# Shaping a nanobody against a Methanohalophilus ACT domain protein

The target is an ACT domain-containing protein from Methanohalophilus, possibly just one domain of it.

Target sequence: MTQNSIGLILINEKFGICKLKATEKLPEWVLSSSIFSLTRTKEELSVICPENIECEKDWNFFKVKGPLEFDQIGILARISNTLSENEISIFVMSTYDTDYILVKQKNCKAAFYALEAAGMTIEK

The site centres on a helical stretch of the target, Q105 to A117, flanked by helical N86, strand residues L10 and N60, the I11–K14 loop and terminal K124. The binder is a 123-residue nanobody, numbered sequentially.

Starting design: QVQLVESGGGLVQAGGSLRLSCAASGRTVSDLIVAWFRQAPGKEREFVAAVIWGGRTFYADSVKGRFTISRDNAKNTVFLQMNSLKPEDTAVYYCAAEFAYDDGPYVFGELYWGQGTQVTVSS

Each effect comes from comparing predicted complexes, so structures and outcomes alike are computed, not measured.

## 1. A100I/Y106G/F108I/L111Q

For predicted binding, this set of CDR3 swaps is beneficial. Y106 lay against target N12, whereas glycine hydrogen-bonds to it through the backbone. I108 keeps the phenylalanine's contacts with target L10, F112 and K124, though not K109. Q111 adds a hydrogen bond to target K124, and position 100 still only grazes K109. No single swap can claim the gain, and all four carry forward.

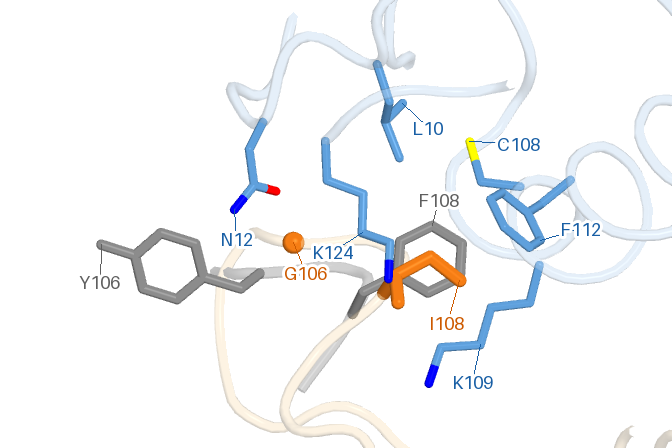
F108I and Y106G near target L10, N12, F112 and K124, with old side chains gray, new ones orange and target residues blue. The close-ups each come from a single predicted structure, whose polar contacts are dashed; the text counts only contacts that most of the models share.

## 2. F58A/F99L/D102S/I108L

From what the model says, these swaps likely diminish binding severely. No reliable pose emerges, so the new contacts are unknown. In CDR2, F58 covered target A110, Y113 and A114, and losing that ring is a plausible cause, though three CDR3 positions change too.

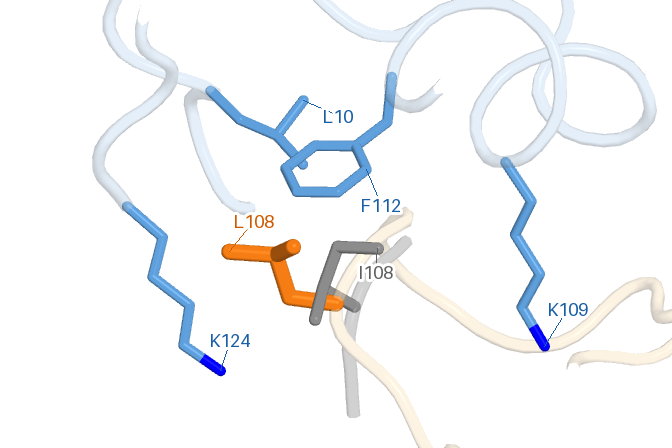
I108L beside target L10, K109, F112 and K124.

## 3. D103T/G104D

Provided D103T/G104D is present, the binder's hold is expected to loosen. CDR3 position 103 makes no lasting contact either way, and D104 loses glycine's faint touch on target Q105. Binder P105 gains target K14 while V107 leaves target N60, suggesting that the loop shifts.

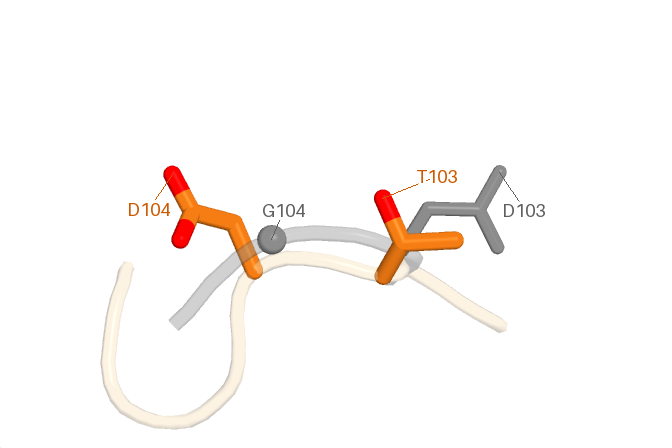
G104D and D103T, with no target residue near enough to draw.

## 4. A50L/Q111R

When you put A50L/Q111R into the binder, predicted affinity falls sharply, and the model cannot place the binder reliably. A50 in CDR2 sat against target Y113, where leucine may not fit. Q111 hydrogen-bonded to target K124, which arginine might repel.

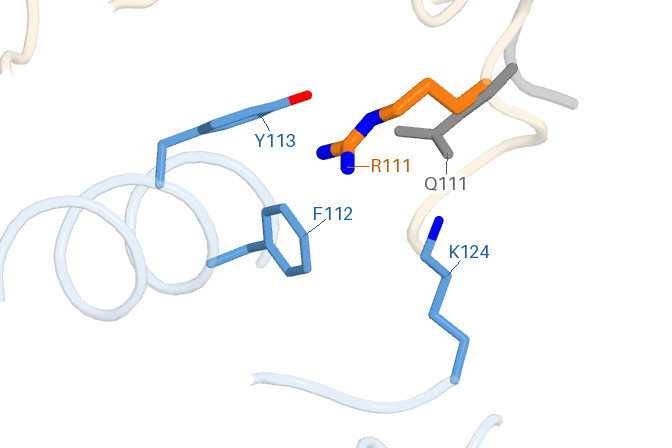
Q111R near target F112, Y113 and K124, with the variant laid onto the earlier pose.

## 5. I52V/I108F

Introducing I52V/I108F greatly lowers predicted affinity. I52 in CDR2 rested on target A110 and Y113, but the shorter valine hardly reaches Y113. F108 recovers contact with target K109, yet binder W53 loses its packing on that lysine and E98 its salt bridge.

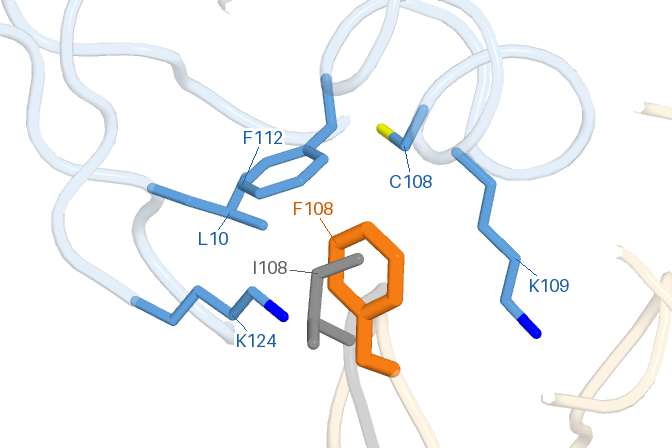
I108F among target L10, C108, K109, F112 and K124.

## 6. P105R/I108F

For predicted binding, P105R/I108F is strongly detrimental. P105 only brushed the target, while arginine forms a backbone-to-backbone hydrogen bond with target K14, which also gains a salt bridge to binder D102. However, F108 leaves the target's L10/F112/K124 patch, and binder F99 loses its backbone bond to K109. The new polar contacts apparently cannot pay for a displaced CDR3.

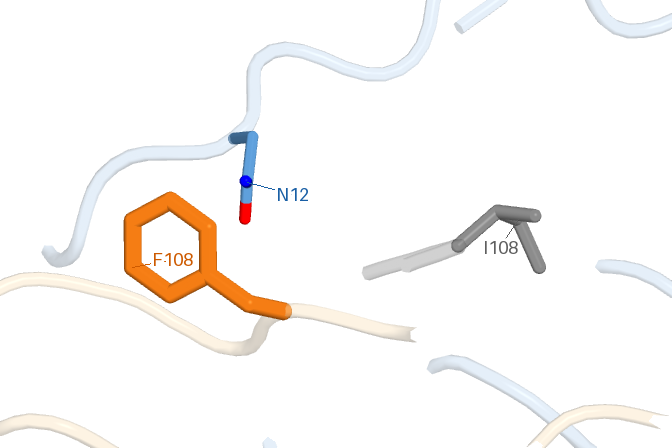
I108F near target N12, with the old binder laid onto the new pose.

## 7. F99D/I108Q

The model suggests F99D/I108Q diminishes binding greatly. D99 loses the backbone hydrogen bond to target K109, despite its complementary charge. Q108 makes no lasting contact where isoleucine sat on target L10, F112 and K124, so a polar amide probably suits this greasy patch poorly.

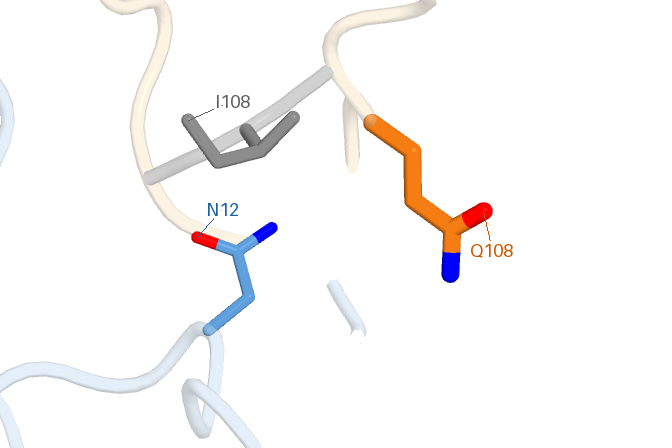
I108Q near target N12, with the old binder laid onto the new pose.

## 8. F58L/G106T

With F58L/G106T present, the modelled hold loosens considerably. Leucine keeps target Y113 but misses A110 and A114, which the broader ring covered. Threonine gives up glycine's backbone bond to target N12. Either loss could matter, and a new hydrogen bond from binder Q111 to Y113 does not compensate.

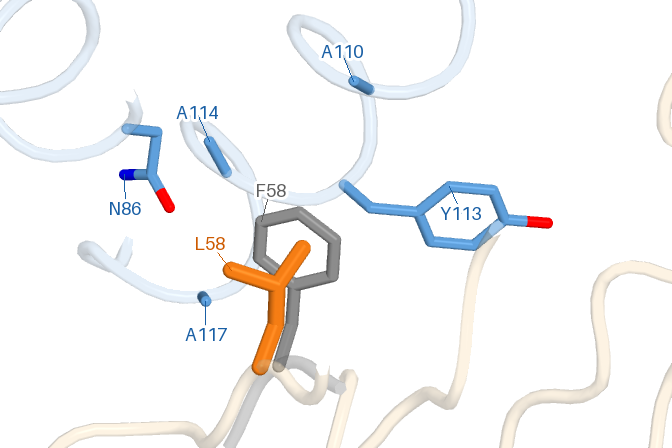
F58L facing target A110, Y113 and A114.

## 9. W53E/D103T

Put W53E/D103T into the binder and predicted affinity rises. The contacts do not explain this: W53 in CDR2 lay on target K109 and A110, while neither E53 nor T103 makes a lasting contact. Glutamate might benefit from the lysines nearby, but that is conjecture. Both swaps join the best design so far.

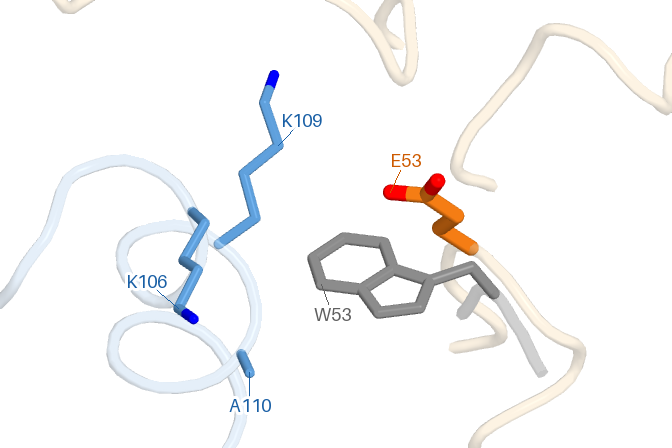
W53E near target K106, K109 and A110.

## 10. I33V/V107A

Introducing I33V/V107A keeps predicted affinity about level. In CDR1, valine touches target K109 and Y113 as isoleucine did. In CDR3, alanine sheds packing against target L10 and N12–K14 but retains N60 and the backbone bond to N12. A new backbone bond from binder G104 to target K14 may offset this. Neither swap is kept.

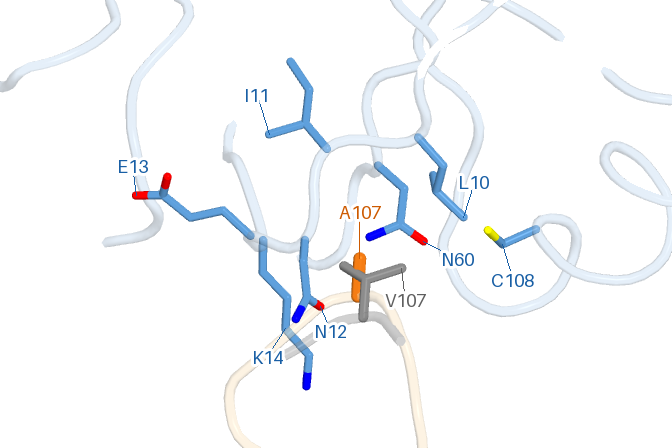
V107A beside target L10, N12, E13, K14 and N60.

## 11. R56K/F58V

For predicted binding, R56K/F58V is detrimental. R56 in CDR2 hydrogen-bonded to target N86, including its backbone, and lysine, with fewer donor groups, makes no lasting contact. Valine at 58, like leucine earlier, reaches only target Y113.

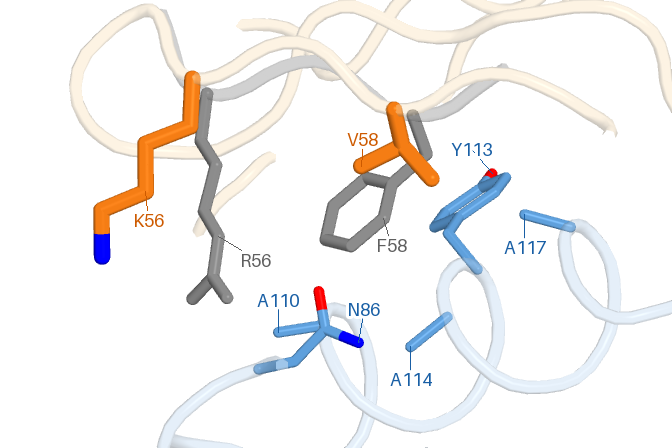
F58V and R56K near target N86, A110, Y113 and A114.

## 12. I33L/V107A

According to the model, I33L/V107A likely diminishes binding. L33 keeps target K109 but loses Y113, and binder E98 loses its hydrogen bond to that tyrosine. A107 leaves the target's N12 loop and merely grazes K109. Only position 33 differs from candidate 10, so a β-branched side chain there seems to fit better than leucine.

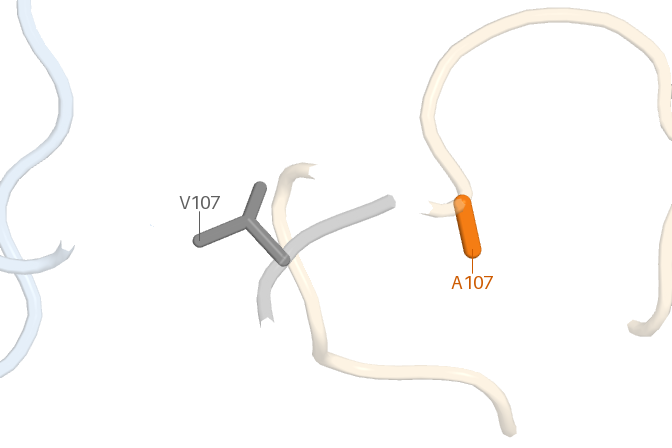
V107A with the old binder laid onto the new pose and no target residue near enough to draw.

## 13. D102Y/G106I

Provided D102Y/G106I is present, the hold is expected to loosen. D102 had no lasting contact, while tyrosine lies on target Q105 and K109 and hydrogen-bonds to the Q105 backbone. G106 by now only skims target N12 and K14, whereas isoleucine bonds to N12 through its backbone and touches Q105. These added contacts leave the decline unexplained, though losing glycine's flexibility may strain the loop.

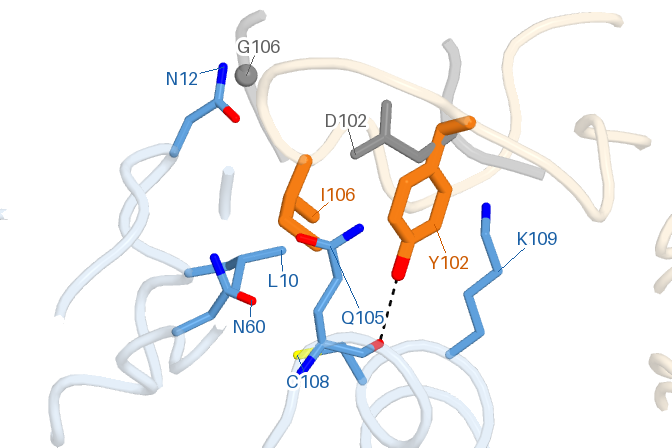
G106I and D102Y near target N12, Q105 and K109, with the old binder laid onto the new pose.

## 14. F99Y/D102N/G106Y/I108L

When these four swaps go in, predicted affinity falls. Y99 preserves the backbone bond to target K109, N102 hardly touches that lysine, and Y106 leans on target N12. L108 keeps target L10 and K124 and adds K109, but loses the packing and backbone bond that I108 had acquired with N12. The blame cannot be assigned to one swap.

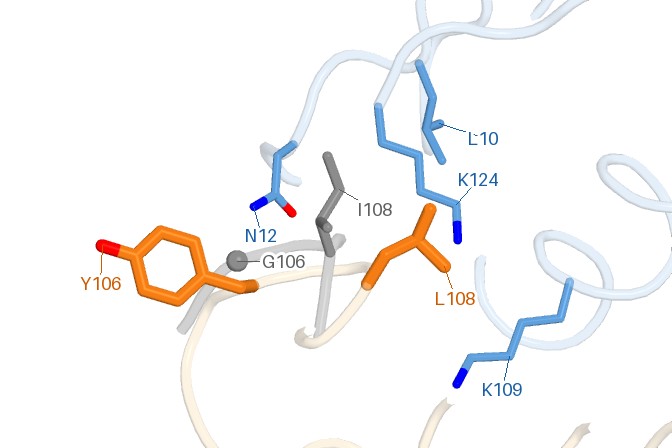
I108L and G106Y beside target L10, N12, K109 and K124.

## 15. V107A/E110P

Introducing V107A/E110P raises predicted affinity. A107 trades valine's contacts around the target's N12 loop for a backbone hydrogen bond to target K109. Binder E110 made no lasting contact, whereas proline rests on target F112 and may stiffen CDR3. V107A brought no gain with its earlier partners, which points to proline or the pairing. Both carry forward.

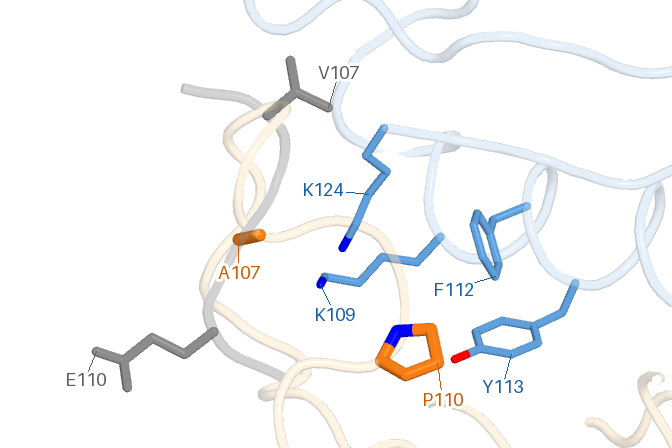
V107A and E110P near target K109, F112, Y113 and K124, with the old binder laid onto the new pose.

## 16. T103D/A107P/I108F/P110E

For predicted binding, this combination is detrimental. T103 now hydrogen-bonds to target Q105, and aspartate loses that contact. P107 touches target L10, N60 and C108 but forfeits the backbone bond to K109. F108 stays on its patch without isoleucine's backbone bond to target K124, and E110 abandons target F112. Binder E98 also exchanges its bonds with target K109 and Y113 for a salt bridge to K124.

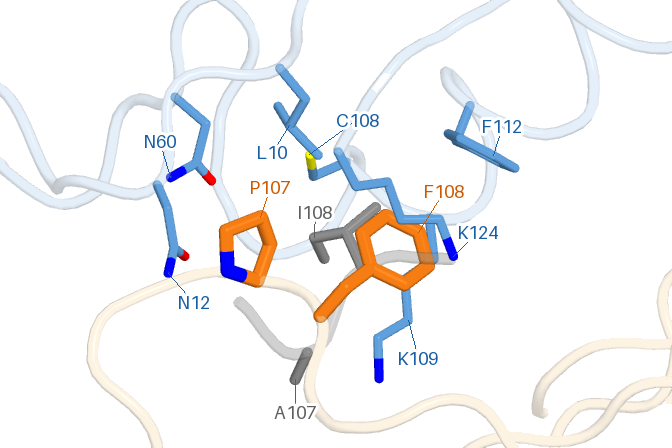
I108F and A107P among target L10, N60, C108, K109, F112 and K124.

## What this target wants

Candidate 15 is the best overall, with a confidently modelled interface and far better predicted binding than the start. It carries W53E/A100I/D103T/Y106G/V107A/F108I/E110P/L111Q.

Final design: QVQLVESGGGLVQAGGSLRLSCAASGRTVSDLIVAWFRQAPGKEREFVAAVIEGGRTFYADSVKGRFTISRDNAKNTVFLQMNSLKPEDTAVYYCAAEFIYDTGPGAIGPQYWGQGTQVTVSS

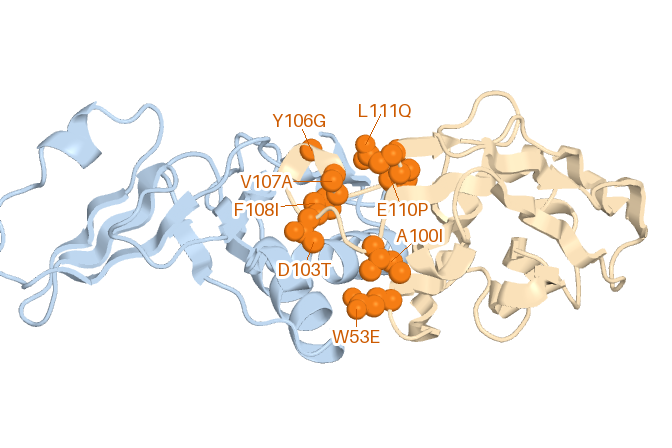
The whole final complex, with the target pale blue, the binder pale orange and side chains that differ from the start as orange spheres.

The predictions favor a snug, largely hydrophobic cradle around target Y113, built from binder I33, A35, F47, A50, I52 and F58. They prefer a β-branched residue at 33 and appear to want a small one at 50, isoleucine at 52 and an aromatic ring at 58. Binder R56 supplies hydrogen bonds to target N86, and acidic E98 ties target K109 to Y113.

In CDR3, the favored arrangement offers backbone bonds to target K109 from binder positions 99, 102 and 107, threonine at 103 for target Q105, and glycine at 106 beside N12. Isoleucine at 108 covers target L10 and F112, with proline at 110 also resting on F112.

The predictions argue against trimming binder positions 52 or 58, replacing G106 or I108, and putting leucine at 33. Apart from that last comparison, these lessons rest on combined swaps, so their individual weights remain uncertain.